Mutating an antibody Fv against a bacterial ferredoxin domain

The target is a bacterial 2Fe-2S ferredoxin-type domain-containing protein: MDQAAKIKLHISGKTYEIECDPDETVLEAALRQDIDAPYSCMSGTCNACQAKVVAGKVEMETCEALTPEEVESGECLTCQAHPTTNSIELRYPI

The starting Fv, numbered sequentially along each chain, is: VH: EVHLLESGGNLVQPGGSLRLSCAASGFTIGDYQMSWVRQAPGKGLEWVSGVAANSDDTDYADAVKGRFTITRDNSKNTLYLQMNSLRAEDTAIYYCAKWRFFFSDPNPASWGQGTLVTVSS VL: DIQMTQSPSSLSASVGDRVTITCQASQDIYNFLAWYQQKPGKAPELRIYDADNLHTGVPSRFSGSGSGTDFTFTISSLQPEDIATYYCQQYLDNPLTFGPGTKVDIK

The two are predicted to dock like this:
């Protein structure tokens, strides 16, 4: 929230540990640190940046590209997501 | 209908090379994580190699690193496994598999029928 | 690497019996676990994904449960067509790893 969060990302079987500043999204933090995280629109209108939160919590500015079932299962749009816990862990579908 | 068809399995001598193909239909292979999985006679399943969805990022089991190369040709909707420096322990049925494990995916994992590679003197 | 174990290595049971197979991961894999059925001479077929989701078209006698490191696969009433070897598989991280398999026979 007021400090950088620790993020563990699982993408195509590889694991990355990064920090996400309070004012950036999960996707922005990943790209800033040279992680090839998937994305397309960056506006929340497509699901290219979709991942599942398996530990910790996030909040999203918009989740229009996700069904309610997907949100309830822990899925998020990483281009819209900000950590709300000190650490989070995400698994991408790819 | 999702379908995967492996080919190219053969009898080969130790130290030899072989190229396996997996022709895919009913889906676009670039959209999925694609893998080769092998099964030695009477043994369990062993993941060999994979290529990421929507990228050319690849990975390999330790047993095959430096000897095997996975490639994907999206224009032919075909996955390949180039196998060099073959050893007796590479003898197996090689399966092509696709996966995308998400809540709404109707086919989260599909396998071909396999192609037999025998490495013997 | 994430090691997967299975128990038992084999079993024989009568038609109608409840069959239970367990799988353990060497570290937390959350619910990123699949169960496959492999009949002799055939490719593996998905039965359960995300630990407890029944794949489309799979009979309701099959079920999965568990999360974290301990997982269970159950056939509530064994049928003759269920003769197969069953494998668990984690898909959290590469190398994707399988359990050693459980051979299920009819007595």
């Amino acid at each position: 929230m007021d400090q950088a969060a620790k993020i563990k990302l699982h993408i195509s079987g590889k694991t990355y540990e990064i920090e996400c500043d309070p004012d950036e999204t999960v996707l922005e933090a990943a790209l800033r640190q040279d992680i090839d995280a998937p994305y397309s629109c960056m506006s929340g209108t497509c699901n290219a940046c979709q991942a599942k939160v398996v530990a910790g919590k996030v909040e999203m500015e918009t989740c229009e590209a996700l069904t309610p079932e997907e949100v309830e299962s822990g899925e998020c749009l990483t281009c819209q997501a900000h950590p709300t816990t000190n650490s989070i862990e995400l698994r991408y579908p790819i | 209908e999702v379908h995967l068809l492996e080919s190219g399995g053969n009898l080969v001598q130790p130290g030899g090379s072989l190229r396996l193909s997996c022709a895919a239909s009913g889906f676009t292979i670039g959209d999925y994580q694609m893998s080769w999985v092998r099964q030695a006679p009477g043994k369990g399943l062993e993941w060999v190699s994979g290529v990421a969805a929507n990228s050319d990022d690849t990975d390999y089991a330790d047993a095959v690193k430096g000897r095997f190369t996975i490639t994907r040709d999206n224009s032919k909707n075909t996955l390949y496994l180039q196998m060099n420096s073959l050893r007796a322990e590479d003898t197996a049925i090689y399966y092509c598999a696709k996966w995308r494990f998400f809540f709404s995916d109707p086919n989260p994992a599909s396998w071909g029928q396999g192609t037999l590679v025998t490495v013997s003197s | 690497d994430i090691q997967m174990t299975q128990s038992p290595s084999s079993l024989s049971a009568s038609v109608g019996d409840r069959v239970t197979i367990t799988c353990q991961a060497s570290q937390d894999i959350y619910n990123f676990l699949a169960w496959y059925q492999q009949k002799p001479g055939k490719a593996p077929e998905l039965r359960i994904y995300d630990a407890d989701n029944l794949h489309t078209g799979v009979p309701s006698r099959f079920s999965g449960s568990g999360s974290g490191t301990d997982f269970t696969f159950t056939i509530s009433s064994l049928q003759p067509e269920d003769i197969a070897t069953y494998y668990c598989q984690q898909y959290l991280d590469n190398p994707l790893t399988f359990g050693p398999g459980t051979k299920v026979d009819i007595k």

All structures here are computed rather than measured, as is each verdict on whether a mutation strengthens, weakens or maintains binding.

1. After VH Asp57Asn + Phe102Leu and VL Asn31Asp + Leu92Gly, how well does this antibody bind? Probably far less well, so the starting design remains the baseline. Beforehand, VH Phe102 rests against target Gln50 and Pro93, and VL Leu92 against target His10, while the other two positions only graze target lysines. The variant cannot be placed reliably on the target. Shrinking two packing side chains may be the cost, but the four mutations cannot be judged separately.

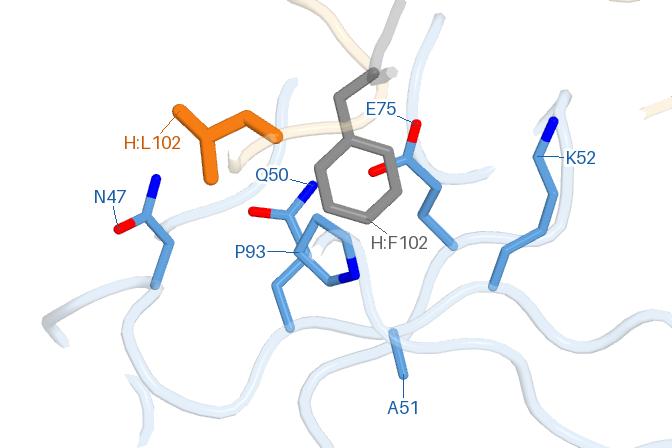
VH Phe102Leu is overlaid on the earlier pose near target Gln50 and Pro93, with the old side chain gray, the new one orange and target residues blue. Each close-up shows one of several predicted models, with close polar atoms joined by dashes; the text follows the consensus of the predictions, so the two can differ.

2. How is the thermodynamic favourability of binding affected by VH Arg100Gly and VL Asp93Thr + Asn94Asp? It is predicted to fall steeply, and the baseline stands. In that baseline, VL Asp93 hydrogen-bonds to target His10 and Thr15, VL Asn94 pairs backbone to backbone with target Gly13, and VH Arg100 brushes target Pro93. No dependable structure emerges for the variant, and the old contacts alone do not explain the loss.

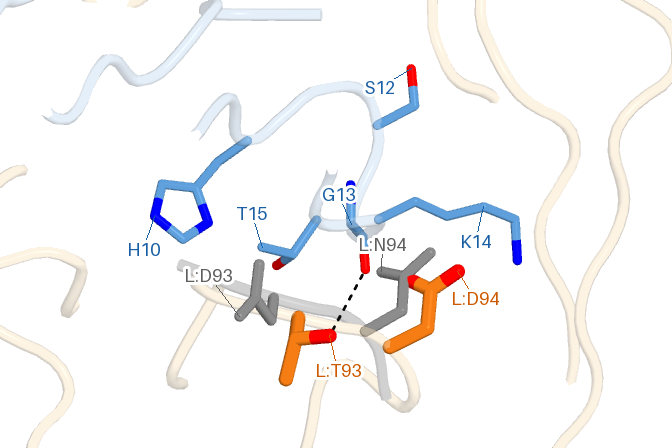
VL Asp93Thr + Asn94Asp are shown beside target His10, Gly13 and Thr15.

3. Does VH Gly30Ser + Arg100Gly + Phe103Pro sacrifice binding strength? No, predicted strength improves, and this becomes the baseline. The mutated residues themselves do little: VH 30 has no lasting contact, VH 100 still brushes target Pro93, and VH 103 trades a faint touch on target Glu75 for faint touches on Gln50 and Glu70. New packing appears elsewhere, between VH Phe102 and target Ile94 and between VL Tyr91 and target Arg91. Glycine frees a backbone and proline restricts it, so together they may reshape CDR-H3 and seat its neighbours better.

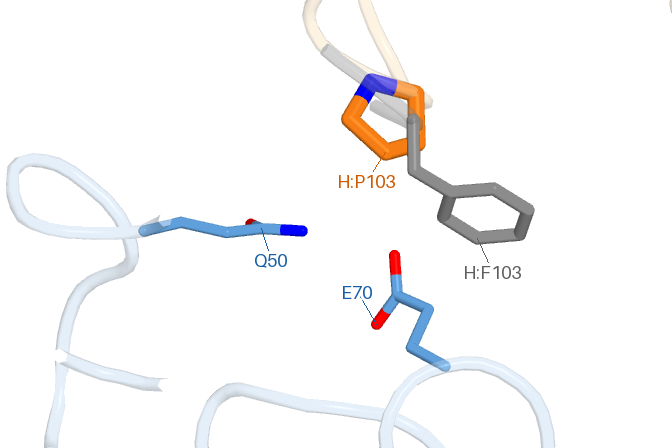
VH Phe103Pro is shown near target Gln50 and Glu70, with the old binder overlaid on the new pose.

4. With VH Asn54His and VL Asn31Tyr + Asn94Leu, how well does the antibody bind? Probably much more weakly, so none is kept. VL Asn94 lies against target Gly13, shares a backbone hydrogen bond with it, and also bonds to the backbone of target Ser12. The other two asparagines hardly reach the target. The variant's position is uncertain, but a leucine side chain cannot hydrogen-bond and may be a poor neighbour for this exposed loop backbone.

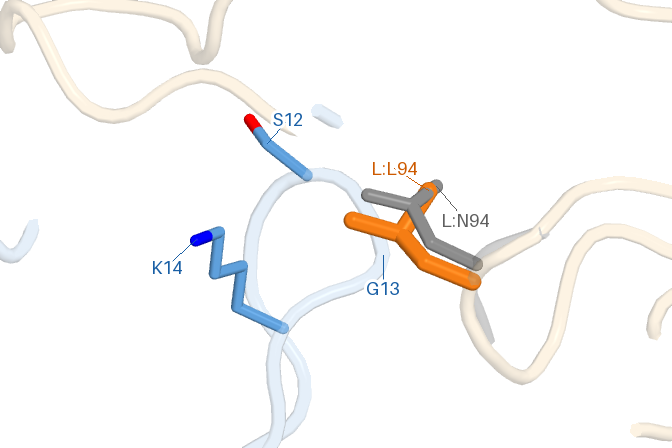
VL Asn94Leu is overlaid on the earlier pose beside target Ser12, Gly13 and Lys14.

5. What happens to the favourability of binding with VH Tyr32Asn and VL Leu92Arg + Asn94His? It drops sharply in the prediction, leaving the baseline unchanged. VH Tyr32 has no stable contact to lose, whereas VL Leu92 and Asn94 sit against target His10 and Gly13 respectively. A long, charged arginine and a bulky histidine ring could disturb this close fit of CDR-L3, though without a trustworthy model of the complex that remains an inference.

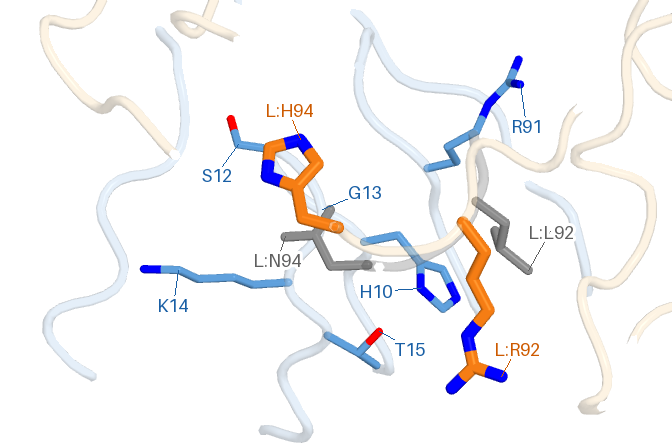
VL Leu92Arg + Asn94His are shown with target His10, Ser12, Gly13 and Arg91.

6. Do VH Asn54Tyr + Ser55Gly + Pro103Phe and VL Asn94Leu cost binding strength? Yes, a large loss is predicted, and the baseline holds. Glycine removes the VH Ser55 side chain that leans on target Asp36, phenylalanine undoes the proline from step 3, and leucine again replaces the polar residue beside target Ser12 and Gly13. The variant finds no convincing placement. It shares VL Asn94Leu with step 4, which casts suspicion on that mutation without isolating it.

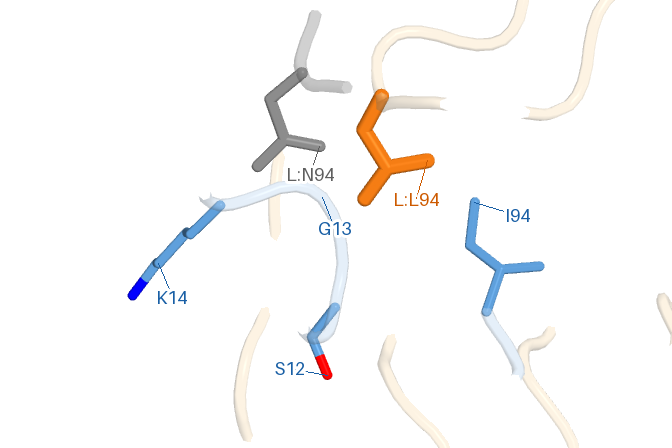
VL Asn94Leu is shown among target Ser12, Gly13, Lys14 and Ile94.

7. After VH Asp57Trp and VL Asn31Gln + Phe32Asp, how well does the antibody bind? Probably far worse, so the set is dropped. In the baseline, VH Asp57 hydrogen-bonds to target Tyr16, and the VL Phe32 ring lies across target Lys52, Val54 and Arg91. Aspartate might seem a match for two positive residues, but their long carbon stems and the valine offer a surface that plausibly prefers a ring. Tryptophan may also forfeit the Tyr16 bond, although the new contacts cannot be assigned.

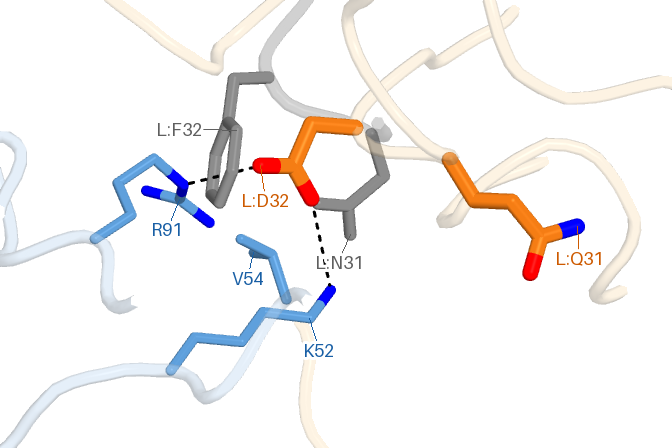
VL Asn31Gln + Phe32Asp are shown with target Lys52, Val54 and Arg91.

8. How do VH Trp99Phe + Phe101Tyr and VL Tyr91Lys + Asp93Thr affect the favourability of binding? It is predicted to rise greatly, and all four enter the baseline. VH Tyr101 keeps the backbone bond to target Pro93 and now packs against that proline, which VH Phe99 also grazes. VH Pro103 takes over packing on Pro93 from VH Phe102, and VH Asp59 gains a salt bridge to target Lys14. Meanwhile, VL Lys91 retains the backbone bond to target Arg91 but loses the packing, and VL Thr93 gives up the hydrogen bonds to target His10 and Thr15. Those bonds appear dispensable here, perhaps outweighed by the VH gains, but no single mutation can claim the credit.

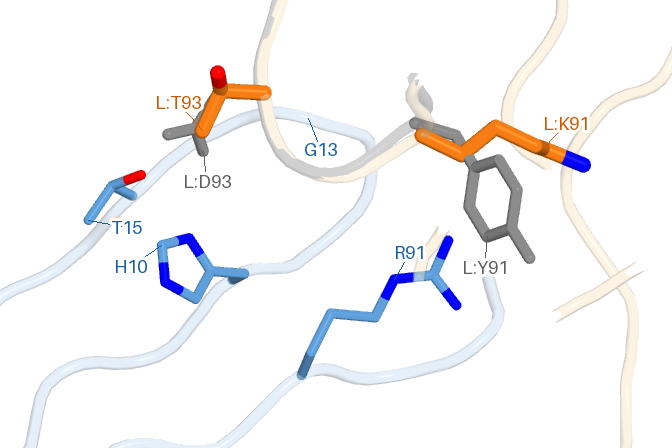
VL Tyr91Lys + Asp93Thr are shown near target His10, Gly13, Thr15 and Arg91.

9. Is binding strength sacrificed by VH Pro103His and VL Phe32Glu + Thr93Ile? Yes, computed strength falls a long way, so the step 8 baseline stays. VH Pro103 now nestles against target Gln50 and Pro93, where histidine may not fit. Glutamate puts another acid in place of the VL ring covering target Lys52, Val54 and Arg91. VL Thr93 has only marginal contacts, making the other two likelier causes, though the variant yields no reliable structure.

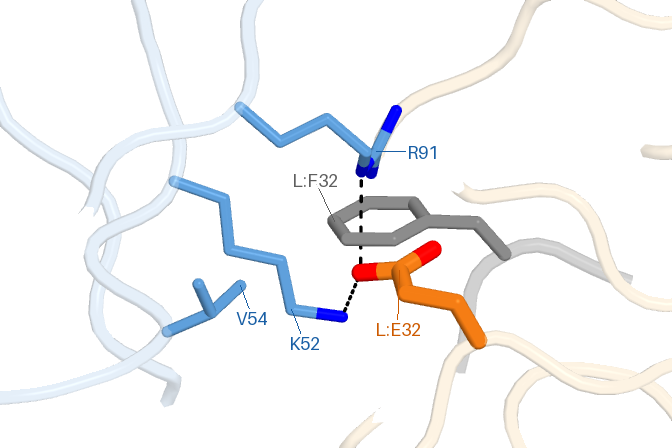
VL Phe32Glu is shown beside target Lys52, Val54 and Arg91.

10. Given VH Tyr101Phe + Pro106Asp and VL Asn94Leu, how well does the antibody bind? Probably much less well, and nothing is carried forward. VH Tyr101, which rests on target Pro93, loses only its hydroxyl, and phenylalanine made the same backbone bond earlier. VH Pro106 has no persistent contact but might support the loop's shape. With the bound arrangement unresolved, neither effect can be separated from that of leucine beside target Gly13.

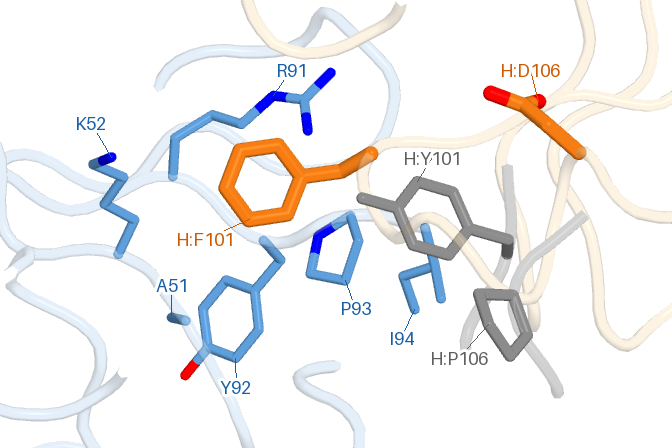
VH Tyr101Phe + Pro106Asp are overlaid on the earlier pose near target Arg91, Tyr92, Pro93 and Ile94.

11. How does the favourability of binding respond to VH Tyr101Asp + Pro103Glu and VL Phe32Leu? It is expected to go down markedly, and the baseline is retained. Both VH rings pack against target Pro93, whose nonpolar ring offers little to two carboxylates. Leucine keeps VL 32 hydrophobic but lacks the flat face that covers target Lys52, Val54 and Arg91. No credible complex is found, plausibly because two packing sites are disturbed together.

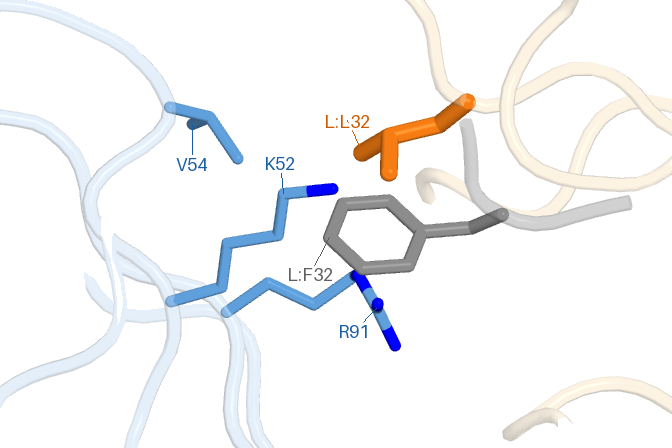
VL Phe32Leu is shown with target Lys52, Val54 and Arg91.

12. Do VH Pro103Thr + Ser104Trp and VL Tyr30Met + Leu92Pro give up binding strength? Yes, a great deal by prediction, so they are discarded. VL Tyr30 lies against target Val54 and Glu89 and hydrogen-bonds to the glutamate, which a methionine side chain cannot do. Proline may bend CDR-L3 where it meets target His10. In VH, the proline against target Gln50 and Pro93 goes, and a large indole replaces a serine skimming target Asn47. Any of these could matter, and the model is too uncertain to choose.

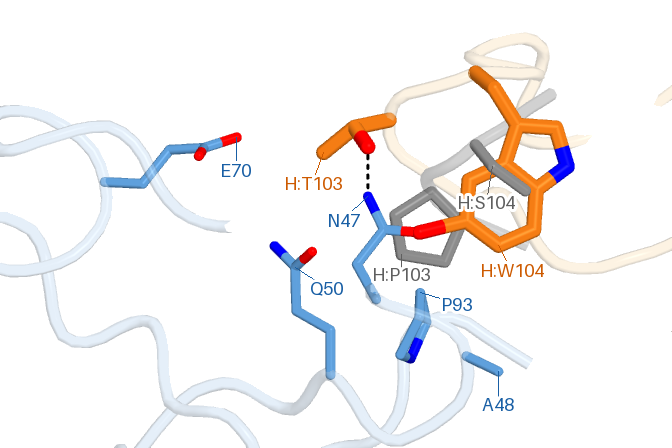
VH Pro103Thr + Ser104Trp are shown near target Asn47, Gln50 and Pro93.

13. After VH Asp56Gly and VL Asn53Thr + Asn94Asp, how well does the antibody bind? Probably better than before, and this becomes the baseline. Neither VH 56 nor VL 53 holds a steady contact, before or after. VL Asp94 keeps the backbone bond and packing with target Gly13 but loses the bond to Ser12, while VH Asp59 loses packing on target Lys14 and keeps its salt bridge. These contacts do not explain the gain. Notice that all three mutations rejected in step 2 are now present, so their effect seems to depend on the surrounding sequence.

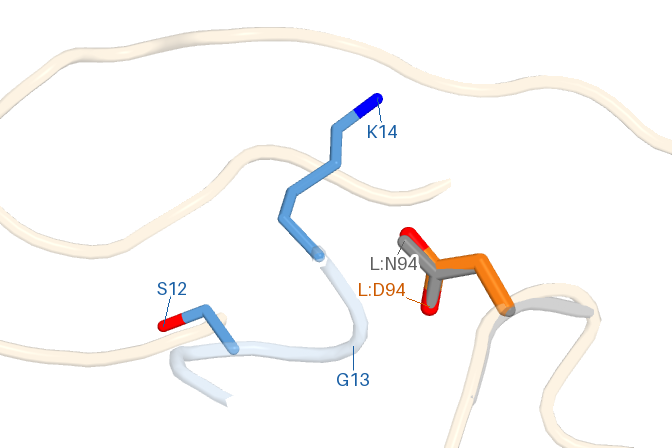
VL Asn94Asp is shown beside target Ser12, Gly13 and Lys14.

14. How is the favourability of binding changed by VH Ala52His + Phe102Met and VL Phe32Tyr? It is computed to fall heavily, leaving the baseline in place. VH Ala52 just reaches target Ser12, so histidine may crowd that loop. Flexible methionine replaces the VH ring against target Ile94, and tyrosine adds a hydroxyl to the VL ring on target Lys52, Val54 and Arg91. The variant has no well-defined placement, and even that conservative change can be neither blamed nor cleared.

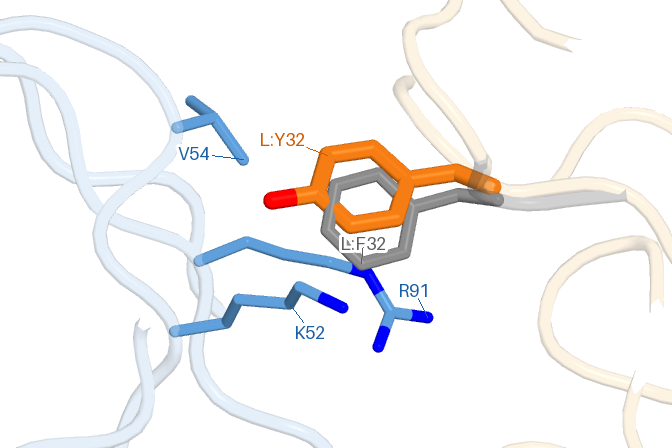
VL Phe32Tyr is overlaid on the earlier pose beside target Lys52, Val54 and Arg91.

15. Does VH Gln33Glu + Tyr101Phe + Ser104Pro sacrifice binding strength? Yes, the predicted loss is large, and the baseline stands. VH Gln33 hydrogen-bonds to the backbone of target Ser12, and both it and VH Tyr101 pair their backbones with target Ile94. Glutamate adds a charge and removes the side chain's hydrogen-bond donor, while proline could distort the loop that holds Tyr101 against target Pro93. These remain possibilities, since the variant's contacts cannot be read with confidence.

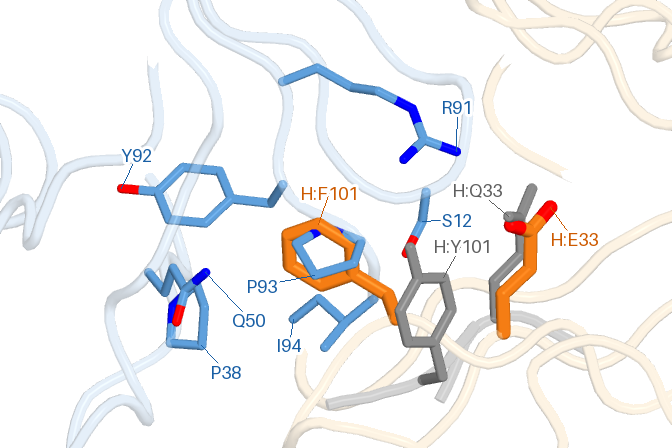
VH Gln33Glu + Tyr101Phe are overlaid on the earlier pose near target Ser12, Pro93 and Ile94.

16. With VH Tyr101Phe and VL Lys91Tyr + Asp94Leu, how well does the antibody bind? Probably far less well, so the baseline is kept. All three positions make backbone hydrogen bonds: VH 101 to target Pro93 and Ile94, VL 91 to target Arg91, and VL 94 to target Gly13. Such bonds can survive substitution, yet no secure binding mode emerges. Two mutations merely restore starting residues, which points again towards leucine, although undoing half of step 8 may also hurt.

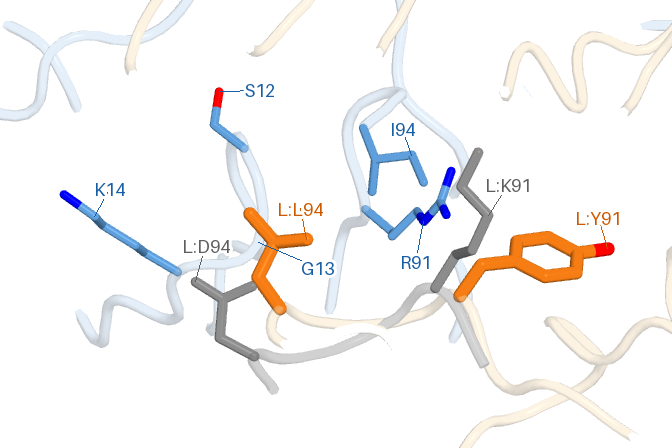
VL Lys91Tyr + Asp94Leu are shown with target Ser12, Gly13 and Arg91.

The best design is the one from step 13, which combines the mutations of steps 3, 8 and 13 and is predicted to bind far better than the start: VH: EVHLLESGGNLVQPGGSLRLSCAASGFTISDYQMSWVRQAPGKGLEWVSGVAANSGDTDYADAVKGRFTITRDNSKNTLYLQMNSLRAEDTAIYYCAKFGYFPSDPNPASWGQGTLVTVSS VL: DIQMTQSPSSLSASVGDRVTITCQASQDIYNFLAWYQQKPGKAPELRIYDADTLHTGVPSRFSGSGSGTDFTFTISSLQPEDIATYYCQQKLTDPLTFGPGTKVDIK

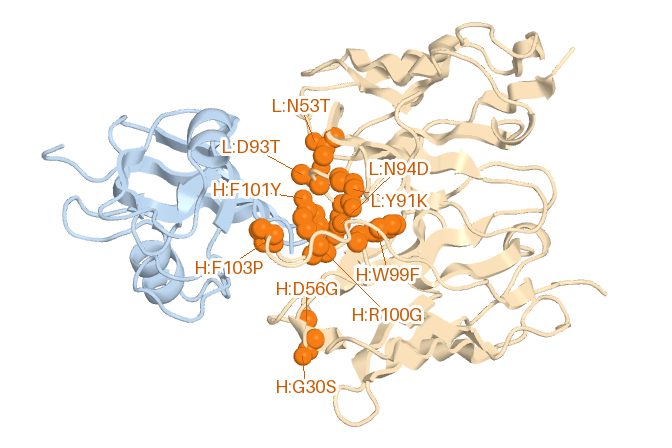
The whole final complex is shown with the target pale blue, the binder pale orange and side chains that differ from the start as orange spheres.

What, then, does this target want? The predictions favour rings at two sites. VH Tyr101, Phe102 and Pro103 gather around target Pro93, Ile94 and Gln50, while VL Tyr30 and Phe32 cover target Lys52, Val54, Glu89 and Arg91. Nearby, hydrophobic VL Leu92 rests on target His10 and Arg91, and VL Lys91 makes a backbone bond to that arginine.

Along target Ser12 to Lys14, they favour small or polar partners: VH Gln33 and Ala53 at Ser12, VL Asp94 or Asn94 at Gly13, and acidic VH Asp59 at Lys14.

They disfavour sets that put leucine or histidine at VL 94, replace VL Phe32 or Leu92, or exchange any of the three CDR-H3 rings. Because every step changes several residues, these preferences are inferred from recurring patterns, and a mutation rejected in one combination may still belong in another.